The binder covered one face of a helix in depactin, an actin-binding protein from the starfish Asterias amurensis, along with neighbouring strands and the edge of the N-terminal loop. It was a 72-residue minibinder that met this surface with two helices. Every structure and every effect of a replacement was inferred from a model's predictions, not measured.

Target sequence: PQSGTALDENVKEEIRAFKMDQSKVKVPWMLLEIVQNDDRIDVVKVTKKAGPSDNLETLREELKQREVVYFVLDYEPSEEKRAKHNIPKGKTYPLTCFWSMETANIKLKMKYSSTVGTLKSATSTLKTYLEAHDFDDLSEEAIGDKIKNF

Starting binder sequence: SDAEEEDADQELLRFAYDLRDQAVAKGATPDNDSDRNFFYYFRRVLKMVAEARENRKKRRHGKHGKGALPLR

Predicted complex (target, then binder):
């Protein structure tokens, strides 16, 4: 990790649960933020979990509201990408992303970028990490370029 | 005010250097992909403060320097 910001105690379990087969409960994405815990220590914490009605579009709406955030996404390629790469319908590729608007406050950019090492260690089982500043960085082409076993 | 602006710049620098020192102590370098954005933003803060300080300096010296008389 690059900074003194720690992981909330639940994050590792929440990431494990996110990666496991969730046929009983589908969670397509989660948001993680740096917040102060009860002891006033900065920690990376899962602050929102998608529900059954959420999808990529509801994630986009959440990202529009935030200068910076981390998220994990269980990415499902489009039908076109699936056909091109012989990917079964329903196959997903979990990924981690650091979202940072170009216009974001510089102190927030510094704080979140300094904590990426901690984030990547906590989410290493997801295999794919990317950084995004706008929705062009989250296009299927941009995501596809990052997925090694696509 | 200029004094309030300088106080804010000092606080921003302290914040930035505290983070940089923590990262460097853990082995961060500008060459690592995981560290690159942080060092980019760190350098942007240094540039922003340097420019702010230069602008304040020009405002003070501009008032005094404009009155210089030609020698004859």
């Amino acid at each position: 990790p690059q900074s003194g910001t720690a992981l909330d105690e639940n994050v590792k379990e929440e990431i494990r649960a996110f990666k496991m087969d969730q046929s009983k409960v589908k969670v397509p994405w989660m948001l993680l933020e740096i917040v102060q815990n009860d002891d006033r220590i900065d920690v990376v914490k899962v602050t929102k979990k998608a529900g059954p009605s959420d999808n990529l579009e509801t994630l986009r709406e959440e990202l529009k509201q935030r200068e910076v955030v981390y998220f994990v996404l269980d990415y499902e390629p489009s039908e076109e990408k699936r056909a091109k790469h012989n990917i079964p319908k329903g196959k997903t590729y979990p990924l981690t992303c650091f979202w940072s608007m170009e216009t974001a406050n510089i102190k927030l950019k510094m704080k979140y970028s300094s904590t990426v090492g901690t984030l990547k260690s906590a989410t290493s089982t997801l295999k794919t990490y990317l950084e995004a500043h706008d929705f062009d960085d989250l296009s299927e082409e941009a995501i596809g370029d990052k997925i090694k076993n696509f | 005010s200029d004094a309030e602006e300088e106080d804010a710049d000092q606080e921003l620098l302290r914040f930035a250097y505290d983070l940089r020192d923590q990262a460097v102590a853990k082995g961060a370098t500008p060459d690592n992909d995981s560290d690159r954005n942080f060092f980019y933003y760190f350098r942007r803060v240094l540039k922003m403060v340097a420019e702010a300080r230069e602008n304040r300096k020009k405002r003070r010296h501009g008032k005094h320097g404009k009155g210089a008389l030609p020698l004859r």

The target helix presented hydrophobic Ile106 and Met110 among lysines, followed by the small Ser113 and Ser114. The binder's first helix lay against target Lys107, Met110 and Lys111, while its second ran from target Ile106 to Lys120 and reached Glu131 on a strand. Each mutant was made from the best design so far and compared with it, and all replacements were in the binder.

The first mutant changed Ala23 to Met and Asn37 to Ala, and ranked far better. In the first helix, Ala23 had only grazed target Gln2, whereas the longer Met reached Ser114. In the second, Ala37 gave up the hydrogen bond from Asn to target Glu131. The gain could have come from added packing or from removing a polar group that was costly to bury. Both replacements were kept.

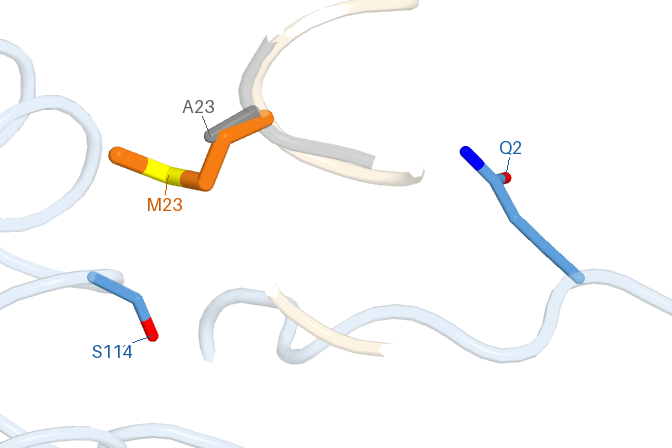
Ala23 to Met, with the old side chain in gray, the new one in orange, and target Gln2 and Ser114 in blue. The close-ups each come from a single predicted structure, whose polar contacts are dashed; some don't hold up in repeat predictions, and the text doesn't count them.

Glu11 to Asp, Ala37 to Arg and Ala52 to Ser were together expected to help slightly. Where Ala37 had made little contact, Arg lay against target Ser113 and formed a salt bridge with Glu131, a plausible source of the small gain. The shorter Asp11 preserved the first helix's salt bridge to target Lys107, and position 52 stayed off the interface. All three were carried forward.

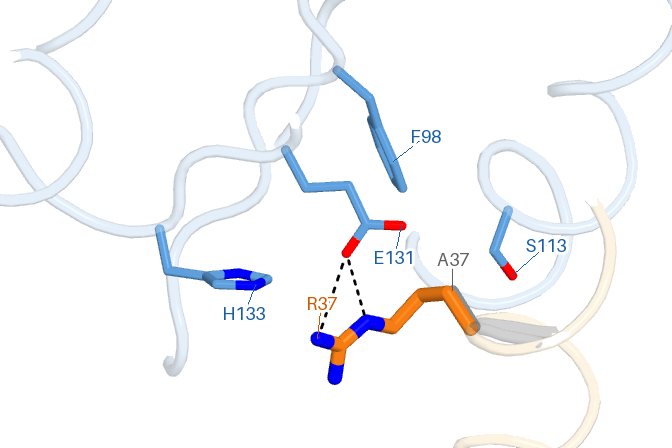
Ala37 to Arg, beside target Phe98, Ser113, Glu131 and His133.

With Leu12 to Gln, Asp33 to Trp and Ser34 to Gln, the design ranked far worse. Leu12 had rested on target Ile106 and Lys107, Ser34 had hydrogen-bonded to Lys120, and Asp33 had brushed that same lysine. The model could not place this mutant reliably, so its contacts were unknown, though polar Gln may have suited the Ile106 patch poorly. It was discarded.

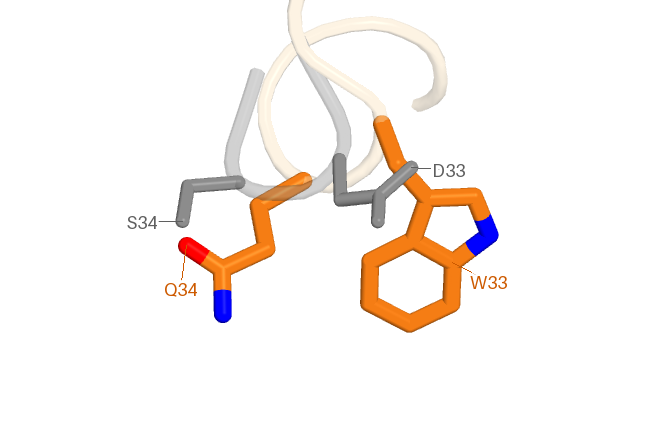
Ser34 to Gln and Asp33 to Trp, with the old binder laid onto the new pose and no target residue near enough to draw.

Changing Gln22 to Asn, Arg37 to His and Tyr41 to Met was predicted to impair binding. The Tyr41 ring had spanned target Ile106, Lys109 and Ser113, but the narrower Met touched only Lys109. His37 made a hydrogen bond to target Glu131 in place of the salt bridge, and Asn22 leaned on target Ser3 instead of bonding to the backbone of Gly4. Any of these losses could have mattered, and none of the replacements was kept.

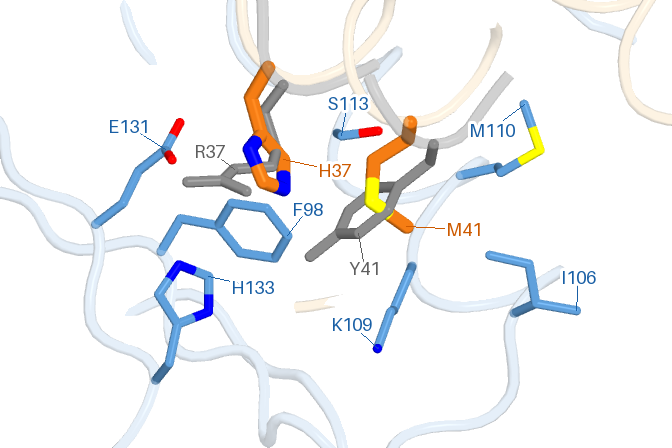
Arg37 to His and Tyr41 to Met, with target residues including Ile106, Lys109, Ser113 and Glu131.

A mutant carrying Phe15 to Tyr, Ser34 to Glu and Phe38 to Ser was far less likely to bind, by the model. Each new side chain hydrogen-bonded to the target backbone: Tyr15 at Lys107, Glu34 at Gly117, and Ser38 at Ser113 and Ser114. However, Phe38 no longer covered target Met110, and the bond from Ser34 to target Lys120 was gone. The new polar contacts probably could not repay the loss of a large ring at the centre of the site. The mutant was dropped.

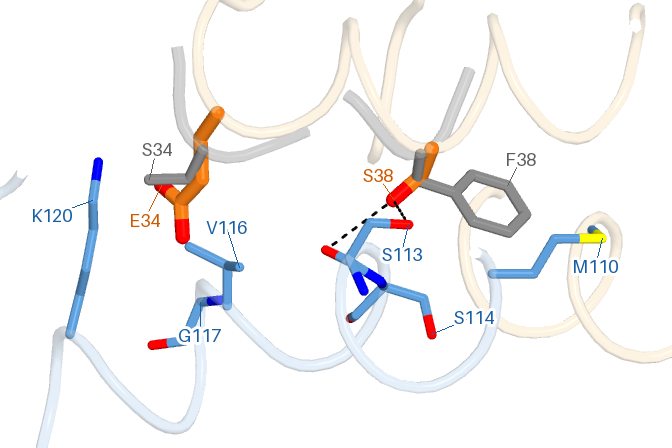
Phe38 to Ser and Ser34 to Glu, with target residues including Met110, Ser113, Ser114, Gly117 and Lys120.

Pro30 to Glu with Arg37 to Ala left the ranking about the same. Position 30, in the loop between the binder's helices, had no lasting target contact either way. Ala37 lost the salt bridge to target Glu131, while binder Leu19 and Gln22 picked up contacts at the target's N-terminus. The bridge therefore seemed either modest in value or easily offset. Neither replacement was adopted.

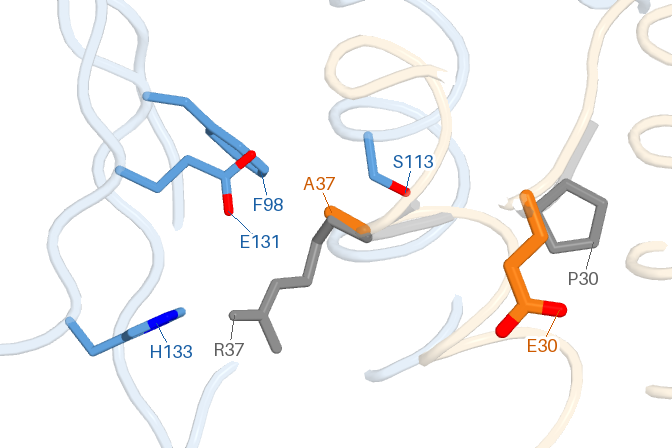
Arg37 to Ala and Pro30 to Glu, with target Phe98, Ser113, Glu131 and His133.

The combination of Phe15 to Tyr, Arg37 to Asn and Gly65 to Glu was expected to hurt. Asn37 hydrogen-bonded to target Glu131 but lacked the charge and packing of Arg. Tyr15 added contact with target Met110 and a bond to the Lys107 backbone, and position 65 remained clear of the target. Asn37 was a reasonable suspect, since its removal had accompanied the first gain, but it was not tested alone. The best design so far stood.

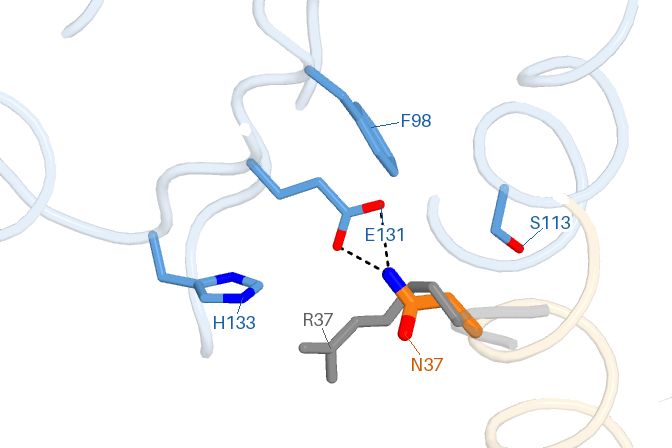
Arg37 to Asn, near target Phe98, Ser113, Glu131 and His133.

Met23 to Ala, Arg37 to Ser and Val45 to Ala gave a mutant that ranked worse. All three side chains shrank, so position 23 lost target Ser114, position 37 lost its bridge to Glu131, and position 45 let go of Ile106 while still touching Met110. Binder Met48 took up contact with Ile106, but Ser34 lost its bond to target Lys120. The cost could not be assigned to one replacement, and the set was rejected.

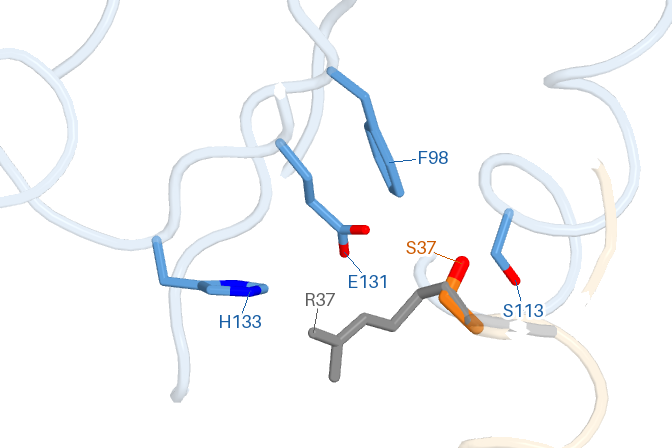
Arg37 to Ser, near target Phe98, Ser113, Glu131 and His133.

Asp33 to Pro, Val45 to Ala and Lys66 to Gly were predicted to improve binding slightly. Ala45 again held target Met110 and ceded Ile106 to binder Met48, while Tyr41 gained a hydrogen bond to target Ser100. Pro33 skimmed target Lys120 as Asp had, but it sat at the start of the second helix, where proline often fits well. Position 66 lay in a loop off the interface. All three were kept, with no clear single cause for the gain.

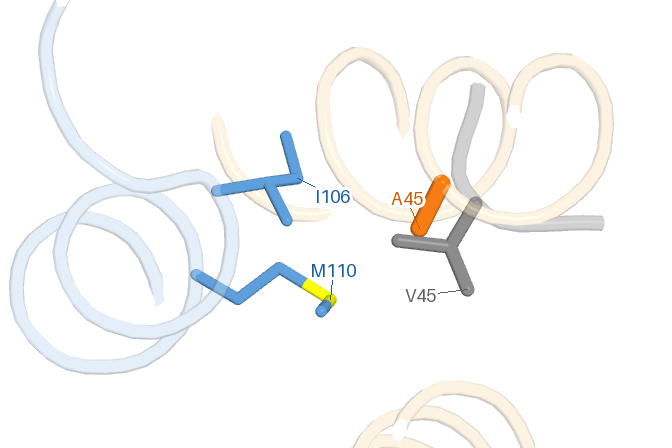
Val45 to Ala, beside target Ile106 and Met110.

After Lys26 to Ser, Arg37 to His and Met48 to Glu, the model rated the design less likely to bind. Glu48 still met target Ile106, but put a charge against a hydrophobic side chain, which was probably unfavourable. His37 again traded the salt bridge to target Glu131 for a hydrogen bond, and Tyr41 lost its bond to target Ser100. New contacts from Ser26 to target Pro1 and Gln2 did not compensate, and the mutant was set aside.

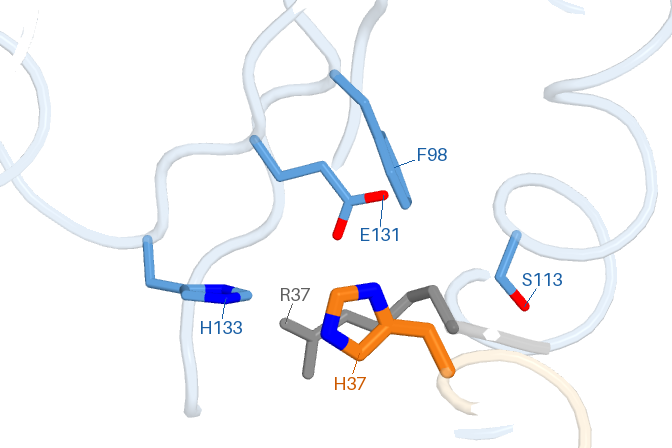
Arg37 to His, with target Phe98, Ser113, Glu131 and His133.

Asn32 to Ile, Tyr41 to Glu and Ala45 to Met were predicted to impair binding severely. No dependable arrangement of the complex emerged, leaving only the old contacts as a guide. Loop residue Asn32 had been off the interface, Tyr41 had bridged target Ser100, Ile106, Lys109 and Ser113, and Ala45 had sat against Met110. Losing the ring, crowding position 45, or both could have disrupted the fit. Nothing was carried forward.

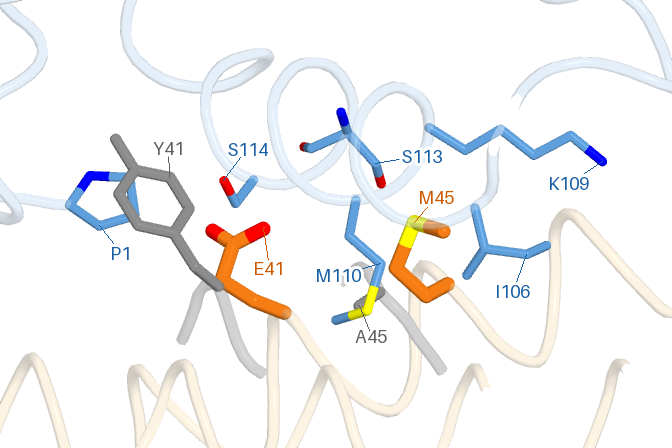
Tyr41 to Glu and Ala45 to Met, with the old binder laid onto the new pose and target residues including Ile106, Lys109, Met110 and Ser113.

Phe15 to Tyr with Lys26 to Ser was expected neither to help nor to hurt appreciably. Tyr lay on target Lys107 and Met110 as Phe had, suggesting room for the extra hydroxyl. Near the end of the first helix, Ser26 exchanged a glancing contact with target Gly4 for packing on Pro1 and a backbone bond to Gln2, without evident benefit. The pair was not retained.

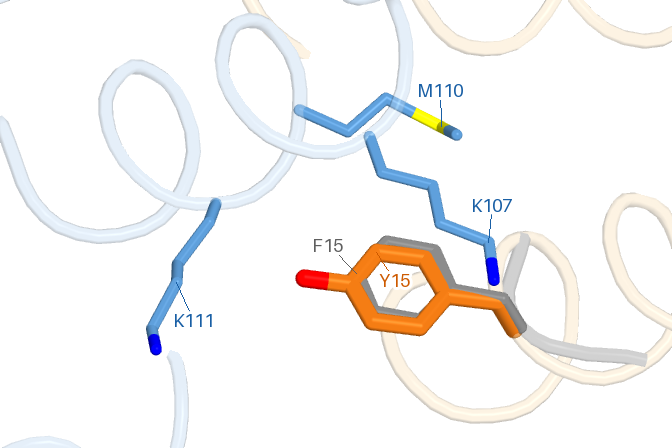
Phe15 to Tyr, beside target Lys107, Met110 and Lys111.

The mutant with Lys26 to Gln, Ser34 to Ala and Arg37 to Ala ranked about level with the best design so far. Gln26 reached target Pro1, and position 34, by now only loosely engaged, kept a faint contact with target Val116. The salt bridge to target Glu131 vanished, as did the bond from Tyr41 to Ser100, so neither appeared essential. The design stayed as it was.

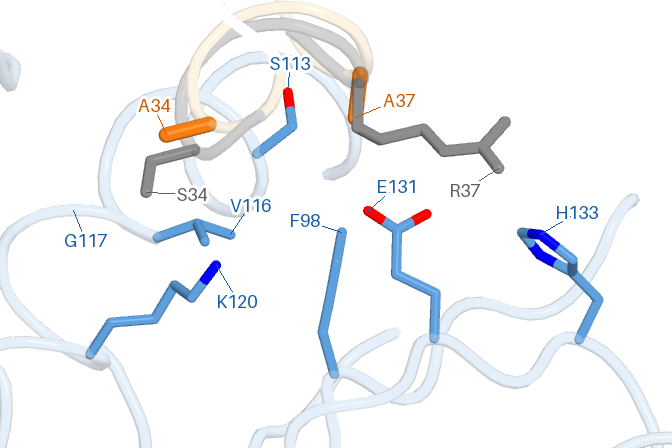
Arg37 to Ala and Ser34 to Ala, with target residues including Ser113, Val116, Lys120 and Glu131.

Ala16 to Met together with Ala45 to Trp ranked far worse. These alanines, one on each helix, had both touched target Met110. The model found no trustworthy placement for the mutant, but a likely reading was that the bulkier side chains filled the space Met110 needed. Both alanines stayed.

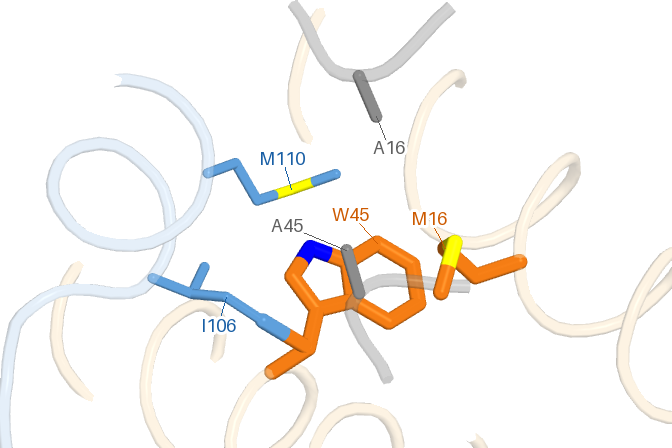
Ala45 to Trp and Ala16 to Met, with target Ile106 and Met110.

Pairing Phe15 to Tyr with Met23 to Ala made little difference to predicted binding. Tyr15 kept target Lys107 but not Met110, and Ala23 lost Ser114, while binder Leu19, Gln22 and Lys26 gained contacts with target Lys111, Gly4 and Thr5, respectively. Met23 thus seemed dispensable here, hinting that the first mutant owed much to the removal of Asn37. Neither replacement was taken up.

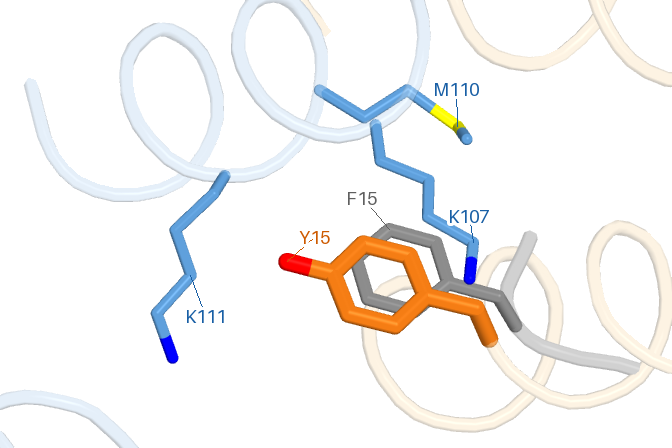
Phe15 to Tyr, with target Lys107, Met110 and Lys111.

With Asp11 to Glu and Leu12 to Met, the ranking was essentially unchanged. Either acid reached target Lys107 to form a salt bridge, and Met12 covered target Ile106 and Lys107 as Leu had. Preserving charge and hydrophobic character apparently sufficed, and the best design so far remained in place.

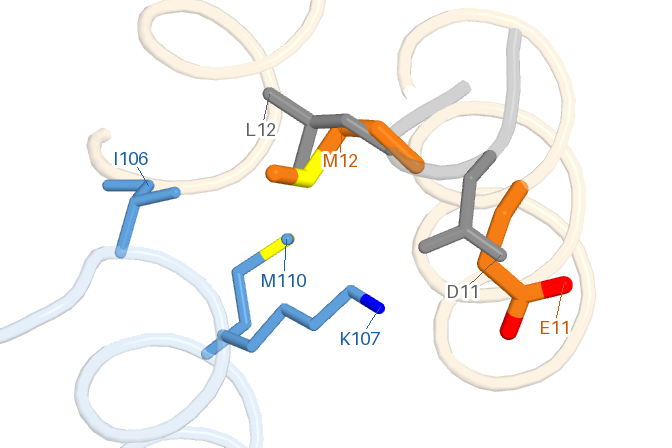
Leu12 to Met and Asp11 to Glu, beside target Ile106, Lys107 and Met110.

The best design overall was the ninth mutant, which ranked far better than the start and had a confidently predicted interface. It differed from the start by Glu11 to Asp, Ala23 to Met, Asp33 to Pro, Asn37 to Arg, Val45 to Ala, Ala52 to Ser and Lys66 to Gly.

Final binder sequence: SDAEEEDADQDLLRFAYDLRDQMVAKGATPDNPSDRRFFYYFRRALKMVAESRENRKKRRHGKHGGGALPLR

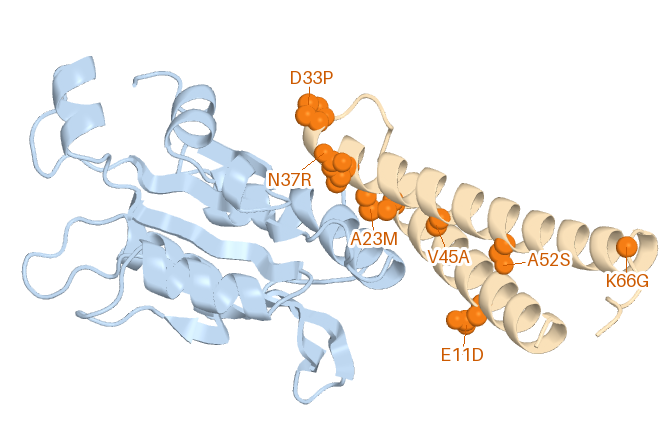
The whole final complex, with the target in pale blue, the binder in pale orange and side chains that differ from the start as orange spheres.

Although the replacements always came in groups, the predictions broadly favored a close hydrophobic fit around target Ile106 and Met110. On the binder, that meant aromatic rings at 38 and 41, Phe or Tyr at 15, nonpolar side chains at 12 and 48, and small ones at 16 and 45, alongside the unvaried Leu19. At the rim, Asp or Glu at 11 paired with target Lys107, and designs with Arg or Ala at 37, opposite target Glu131, fared better than those with Asn, His or Ser. Extra contacts with the target's N-terminus brought no clear reward. The predictions disfavored added bulk at 16 and 45, polar or charged replacements at 12 and 48, and giving up either central ring, even in return for new hydrogen bonds.